The target is endoribonuclease YbeY from unclassified Candidatus Peregrinibacteria, possibly a single domain of it.

Target sequence: MLYFNFINETNRKVQKSNLMQLVDKTYVVMKSYVDKKLKGLDGQFDCIIVDDKTIHKINKEHRHKDKPTDVITFAYLEVTDWETVEEGLVVGDIFISIDTAERQAKEKGHSLKREIEILFVHGVLHALGFDHNNDEEEAEMEGWAKKILD

Starting minibinder: MSKEKREEYKFIVEMAAKRQAEKAKNTPPEELIEKVRRKLKEEKNELVIMFLERYLELLEERAKQ

A model of the two together, with the target as the first chain:
Amino acid sequence: MLYFNFINETNRKVQKSNLMQLVDKTYVVMKSYVDKKLKGLDGQFDCIIVDDKTIHKINKEHRHKDKPTDVITFAYLEVTDWETVEEGLVVGDIFISIDTAERQAKEKGHSLKREIEILFVHGVLHALGFDHNNDEEEAEMEGWAKKILD
Amino acid sequence: MSKEKREEYKFIVEMAAKRQAEKAKNTPPEELIEKVRRKLKEEKNELVIMFLERYLELLEERAKQ
């Protein structure tokens, strides 16, 4: 099973329920992959909604990139010991800038809500081990994202 | 590994250990400490060793409370 915690550090309203449905759908769509990746353990994500100032600080201090960005994912599976953890795995933390998401939603011609959903699904896939290292891996990740978001 | 990448992993390890200690807050730390110490004796992966060492520190701090 996949679970997530939702933390909104902004004064903006963001509905948790749509993100919960996407986490549930990720497990349904990718059950075989997730069960293998997590060795049958449950997995938890944190989704943290922040502003540009906060995500810029995280990006600069912990990614060494002096600029804001739309989403930062810290993926924990590579560093975690599977035998000593309790009550399942913490898979990752997903930080989303609501300010950048709003700008991107306008540029792309869809709602802020839809942009947050897109960024969140990509964050979940990154935490599960997908990356942008090559065209095949990127195409596979986008294929899963499309199935989850449809 | 670059210094920047090493610092990034150090932060990721710190966050992973803190998250796991939080999830384990209702489990007596003495049980977990024994498991972690045993696993540390056999673990070879440098990143997982860093995680286990930090997780152990957090568990030991909680056991003193």
């Amino acid at each position: 099973m996949l679970y997530f915690n939702f933390i909104n550090e902004t004064n903006r309203k963001v509905q948790k329920s749509n993100l919960m449905q996407l986490v549930d759908k990720t497990y349904v769509v990718m059950k075989s992959y997730v069960d293998k990746k997590l060795k049958g353990l449950d997995g938890q994500f944190d989704c943290i909604i922040v502003d540009d100032k906060t995500i810029h600080k995280i990006n600069k201090e912990h990614r060494h990139k002096d600029k804001p960005t739309d989403v930062i994912t810290f993926a924990y599976l590579e560093v975690t010991d599977w035998e000593t953890v309790e009550e399942g795995l913490v898979v990752g933390d997903i930080f989303i800038s609501i300010d950048t998401a709003e700008r991107q939603a306008k540029e792309k011609g869809h709602s802020l809500k839809r942009e947050i959903e897109i960024l969140f699904v990509h964050g979940v896939l990154h935490a599960l081990g997908f990356d942008h290292n090559n065209d095949e891996e990127e195409a596979e990740m986008e294929g899963w994202a499309k199935k989850i978001l449809d | 590994m670059s210094k920047e990448k090493r610092e990034e992993y150090k932060f990721i390890v710190e966050m992973a250990a803190k998250r796991q200690a939080e999830k384990a807050k209702n489990t007596p730390p003495e049980e977990l400490i024994e498991k972690v110490r045993r696993k540390l004796k056999e673990e070879k992966n440098e990143l997982v060793i860093m995680f286990l060492e930090r997780y152990l520190e957090l568990l030991e701090e909680r056991a003193k409370q």

All structures and binding effects here are model predictions, and experiments might show something different.

Step 1 makes Tyr9Arg in the binder's helix 1 and Lys39Arg in helix 2, and the pair ranks better than the start. Position 9 gives up a hydrogen bond to target Glu78 and packing on Glu78 and Val79. Arg39, like the lysine, forms salt bridges with target Asp81 and Glu83 and rests against Thr84. Its broad guanidinium group may suit this acidic loop, though the contacts do not explain the gain. This design becomes the template, the best so far and the basis for further changes.

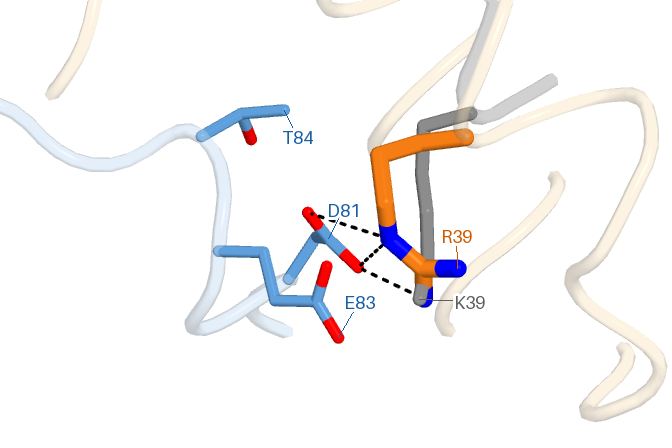
Lys39Arg beside target Asp81, Glu83 and Thr84, with the old side chain gray, the new one orange and target residues blue. These views use one predicted model apiece and draw its polar contacts as dashes; the discussion ignores those that don't recur across predictions.

Step 2 combines Ile12Leu in helix 1 with Leu47Gly and Ile49Arg in helix 3, and is predicted to be tolerated, ranking about level. Leu12 keeps target Phe74 and Tyr76 but loses Val79. Gly47 sheds the leucine's packing on target Glu78 and only grazes Val79, while position 49 has no lasting contact in either form. The lost packing appears dispensable, but the template stays.

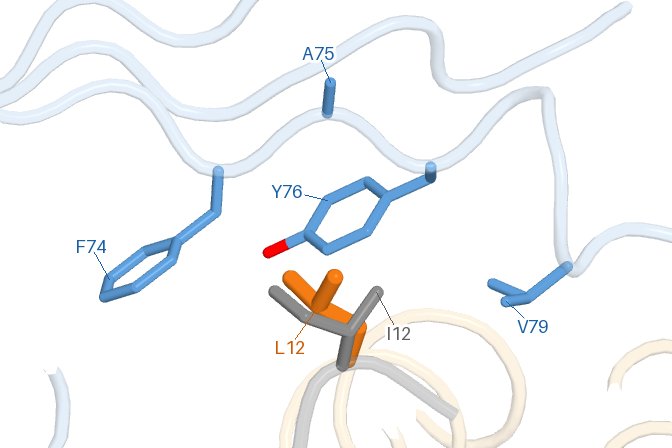
Ile12Leu near target Phe74, Tyr76 and Val79.

With Phe11Val, Ile12Leu and Val48Pro, step 3 is inferior by the score. Val11, in helix 1, retains target His62 but not Phe74, and Leu12 keeps the isoleucine's partners. In helix 3, Val48 lay against target Val79, Thr80 and Asp81, whereas proline scarcely reaches Val79. That loss, perhaps with a distorted helix, is a plausible cause.

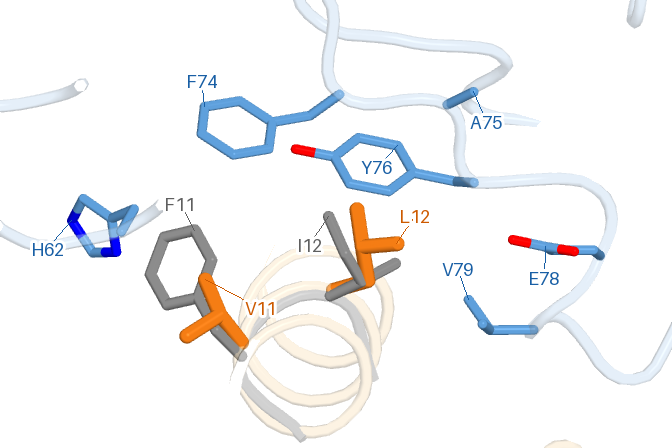
Ile12Leu and Phe11Val near target His62, Phe74 and Tyr76.

Step 4 alters helix 1 with Glu4Gln, Ala16Val, Arg19Phe and Ala24Leu, and the calculation strongly disfavors it. Position 4 shifts from target His64 to Arg63, Val16 adds Val79 to its Tyr76 contact, and Leu24 all but leaves Glu86. Phe19 packs against target Tyr76 and Val90 but cannot replace the arginine's salt bridges to Asp46 and Asp93. Leaving those two carboxylates unpaired is probably the main cost.

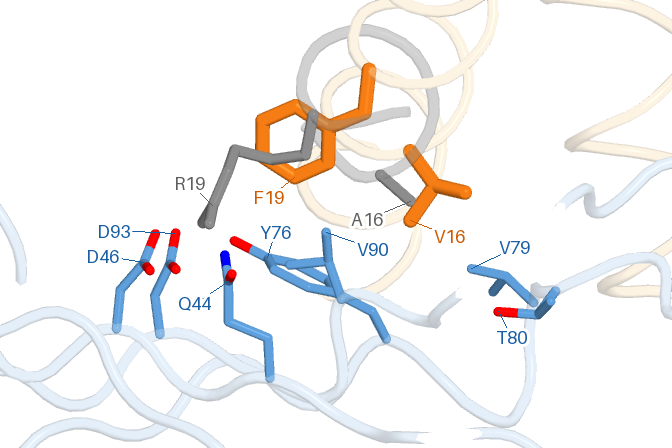
Arg19Phe and Ala16Val near target Asp46, Tyr76, Val90 and Asp93.

Ala16Ile, Arg19Ala and Gln20Arg, all in helix 1, rank far worse in step 5. The variant has no reliable placement on the target, so its contacts cannot be read. In the template these positions meet target Tyr76, the two aspartates and Val85, respectively. Removal of Arg19 is again a suspect, though it is not isolated.

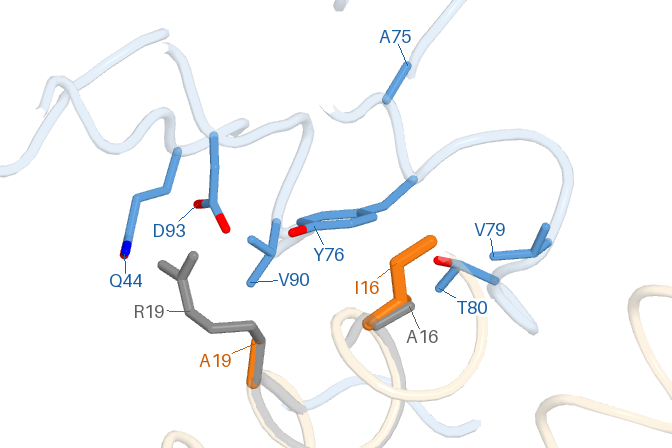
Arg19Ala and Ala16Ile near target Tyr76, Val90 and Asp93, with the variant laid onto the earlier design's pose.

Step 6 brings Glu43Asp in the loop before helix 3, plus Phe51Leu and Leu52Gln within that helix, and is predicted to be severely damaging. The model cannot settle on a bound arrangement. Asp43 retains a negative charge that sat near target Asp81. Phe51 covered target Val79, Thr80 and Asp81, and Leu52 touched Asp81, so smaller or more polar replacements may undermine this patch or the binder's own core.

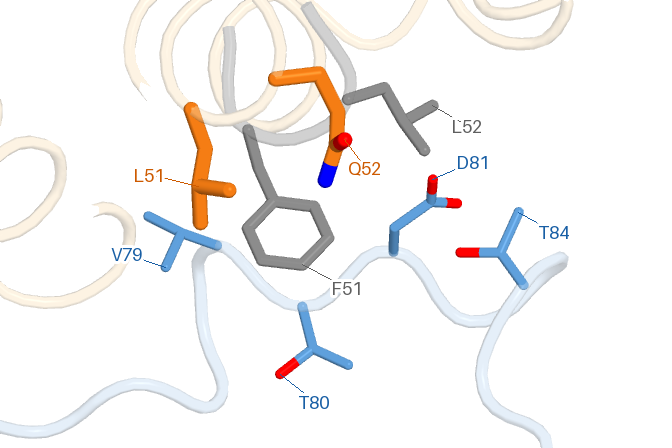
Phe51Leu and Leu52Gln near target Val79, Thr80 and Asp81.

Step 7 joins Ile12Leu, Ala16Leu and Leu47Gly, and is favored by the calculation. Positions 12 and 47 lose the same contacts as in step 2. Where Ala16 touched only target Tyr76, leucine spans Tyr76, Val79 and Val90, apparently filling a hydrophobic space. Binder Gln20 also gains a hydrogen bond to the backbone of target Thr84. Since the other two changes appeared in a neutral variant, Leu16 is the likeliest contributor, although that variant also carried Ile49Arg. All three enter the template.

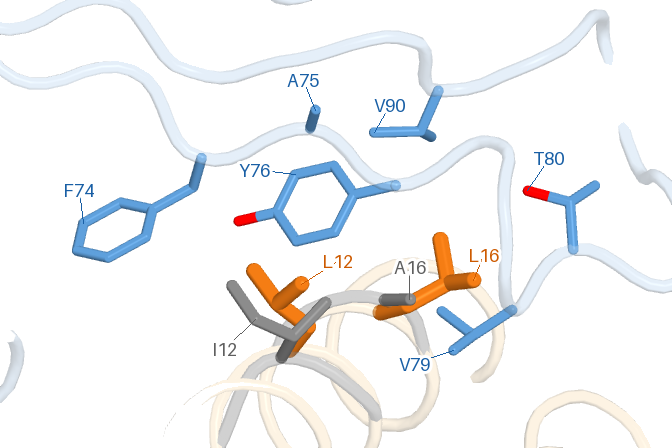
Ile12Leu and Ala16Leu near target Phe74, Tyr76, Val79 and Val90.

Arg9Tyr, Phe11Val, Lys23Met and Glu43Gln make step 8 superior by the score. The restored Tyr9 recovers its hydrogen bond to target Glu78 and its packing on Glu78 and Val79, and Val11 this time holds both His62 and Phe74. Met23, in helix 1, loses the lysine's hydrogen bond to the target Glu87 backbone but still lies against Glu87 and Val90. Gln43 turns a likely repulsion from target Asp81 into a hydrogen bond. Binder Lys5 also gains a salt bridge with target Glu78. Credit cannot be divided, and all four changes join the template.

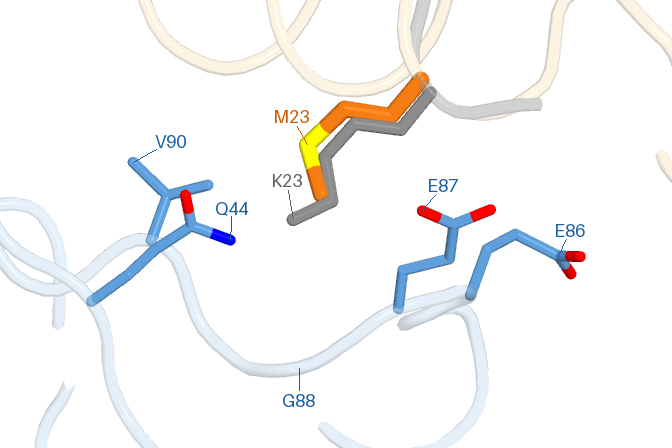
Lys23Met near target Glu87, Gly88 and Val90.

Step 9 introduces Lys5Gly, Leu12Phe, Gln43Glu and Leu52Asn, and ranks much worse. No dependable binding pose emerges. Glycine removes the helix 1 charge that paired with target Glu78, and glutamate returns an acid to the position beside Asp81. Phenylalanine may crowd the site on target Phe74, Ala75 and Tyr76, while position 52 again turns polar. Any of these could contribute.

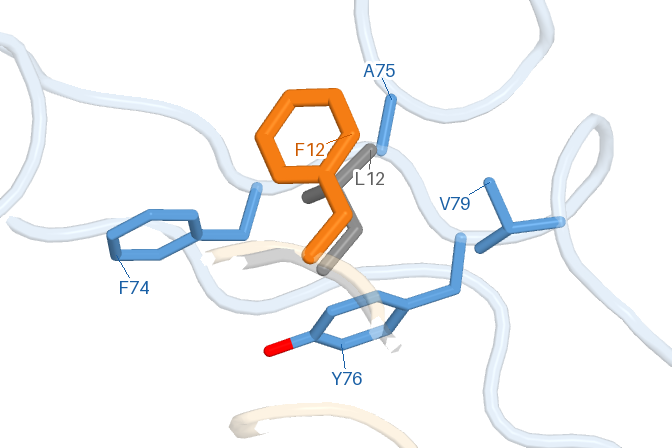
Leu12Phe near target Phe74, Ala75 and Tyr76.

The calculation disfavors step 10, made of Val13Ala, Thr27Val, Arg39His and Phe51Leu. Ala13, in helix 1, nearly loses target Val79, and loop residue 27 gives up a marginal contact with Glu86. Leu51 keeps target Val79 but trades Asp81 for Thr80. His39 touches target Glu83 and Thr84 without either of the arginine's salt bridges, suggesting that a mostly neutral ring serves this acidic loop poorly.

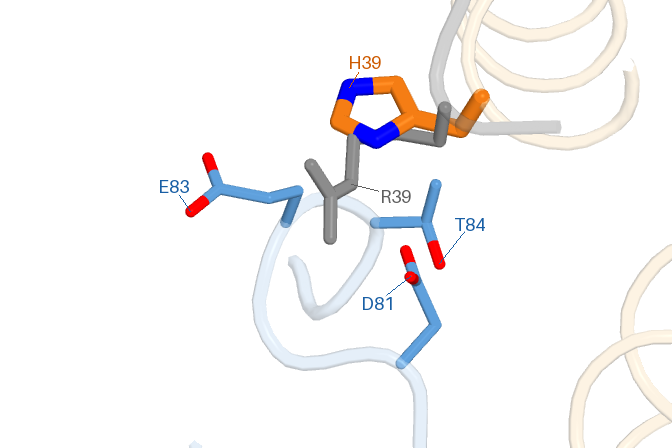
Arg39His near target Asp81, Glu83 and Thr84.

Step 11 enlarges four side chains through Val11Leu, Met15Tyr, Gly47Ile and Val48Leu, and is far inferior by the score. Leu11 leaves target Phe74 for Arg63 and His64, keeping His62. Tyr15, in helix 1, abandons target Tyr76 but adds His62, Phe95 and a hydrogen bond to Asp93. Ile47 reaches target Glu78, and Leu48 loses Thr80. The binder's Lys5 salt bridge also disappears. The added bulk may disturb the fit despite the new contacts.

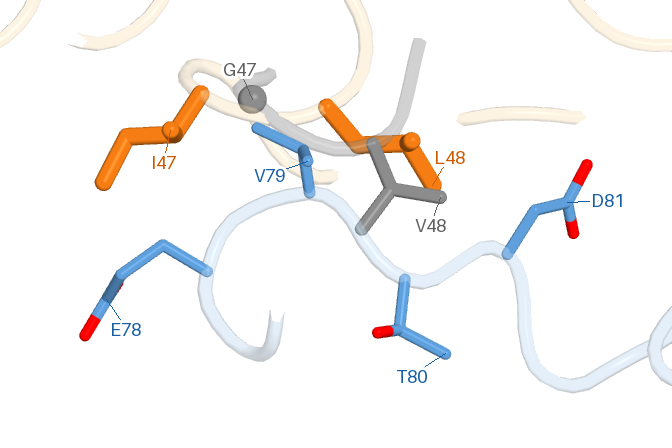
Val48Leu and Gly47Ile near target Glu78, Val79, Thr80 and Asp81.

In step 12, Lys5Glu and Leu16Ile are predicted to be highly damaging. Glu5 reverses the charge that paired with target Glu78 and finds no stable partner. Ile16 keeps target Tyr76 and Val90 but misses Val79, perhaps because it branches closer to the backbone than leucine. Either change could account for the drop.

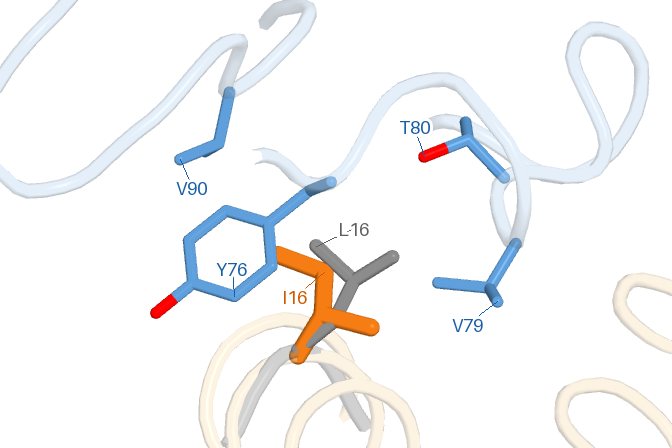
Leu16Ile near target Tyr76, Val79 and Val90.

Step 13, with Lys5Leu, Tyr9Ser, Arg39His and Gly47Ser, ranks far below the template. Leu5 and Ser9 both disengage, ending helix 1's salt bridge and hydrogen bond to target Glu78. His39 offers target Asp81 a hydrogen bond in place of two salt bridges, and Ser47 merely brushes Glu78 and Val79. The target's acidic loop seems to lose too many partners at once.

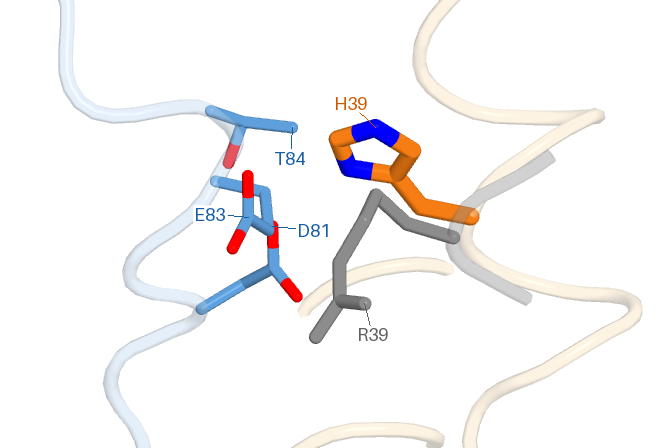
Arg39His beside target Asp81, Glu83 and Thr84.

Tyr9Glu and Gln20Ser leave step 14 inferior by the score. Glu9 still touches target Val79 but loses Glu78, which it would be expected to repel, and the binder's Lys5 salt bridge goes too. Serine appears too short to keep Gln20's hydrogen bonds to the side chain and backbone of target Thr84.

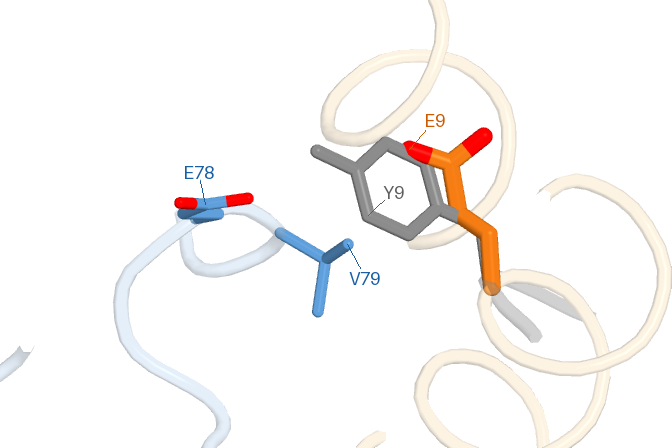
Tyr9Glu near target Glu78 and Val79.

Step 15 pairs Val11Gln with Leu12Ala and is heavily disfavored by the calculation. Gln11 gains a hydrogen bond to target His62 but leaves Phe74, while Ala12 keeps only Tyr76, losing Phe74 and Ala75. Binder Lys5 and Tyr9 also lose their bonds to target Glu78. A polar contact seems a poor exchange for hydrophobic cover over the target's Phe74 ring.

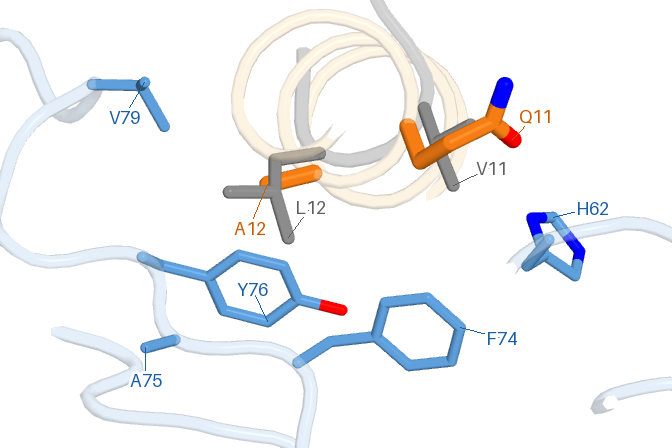
Leu12Ala and Val11Gln near target His62, Phe74, Ala75 and Tyr76.

Step 16 makes Arg19Ala, Gln20Asn and Val48Arg, and ranks far worse. Ala19 retains target Val90 but forfeits the salt bridges to Asp46 and Asp93, and the shorter Asn20 no longer bonds to Thr84. Arg48 forms hydrogen bonds to the backbone of target Leu77, Glu78 and Thr80, which apparently cannot compensate. As in steps 4 and 5, losing Arg19 accompanies a large predicted decline.

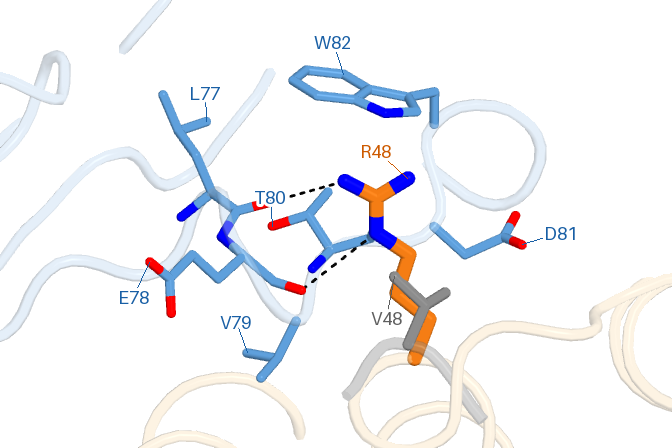
Val48Arg near target Leu77, Glu78, Val79 and Thr80.

The best design overall is the template from step 8, which ranks far better than the start and has a confidently predicted interface. It carries Phe11Val, Ile12Leu, Ala16Leu, Lys23Met, Lys39Arg, Glu43Gln and Leu47Gly.

Final sequence: MSKEKREEYKVLVEMLAKRQAEMAKNTPPEELIEKVRRRLKEQKNEGVIMFLERYLELLEERAKQ

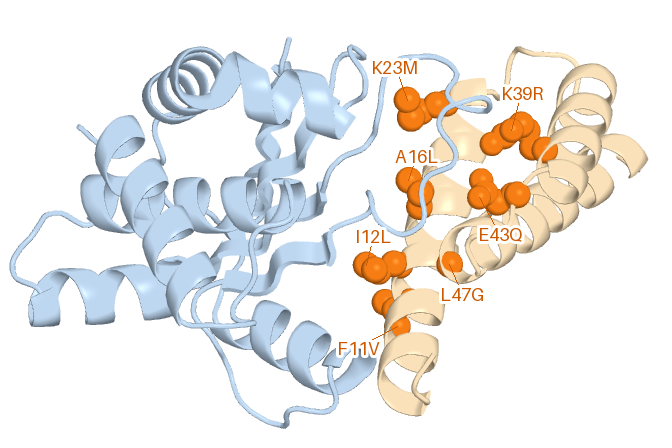
The final complex, with the target pale blue, the binder pale orange and side chains that differ from the start as orange spheres.

For this target, the predictions favor a hydrophobic face on helix 1 bordered by charged and polar partners. Binder Val11, Leu12, Val13, Met15 and Leu16 cover target Phe74, Tyr76, Val79 and Val90, with leucine the best-supported choice at 16. In helix 3, Val48, Phe51 and Leu52 provide nonpolar support for the target loop from Val79 to Asp81. Around these, the favored pattern is Arg19 for target Asp46 and Asp93, Arg39 for Asp81 and Glu83, Lys5 and Tyr9 for Glu78, Gln20 for Thr84, and a neutral Gln43 beside Asp81. Binder position 47 appears to need no side chain.

Because the changes came in groups, each individual preference is an inference. The predictions argue against removing the binder's positive charges at 5, 19 and 39, placing acids near the target's acidic loop, shortening residues 12 or 20, and putting proline at 48 or polar residues at 52. They also discourage adding bulk or hydrogen bonds at the expense of established contacts.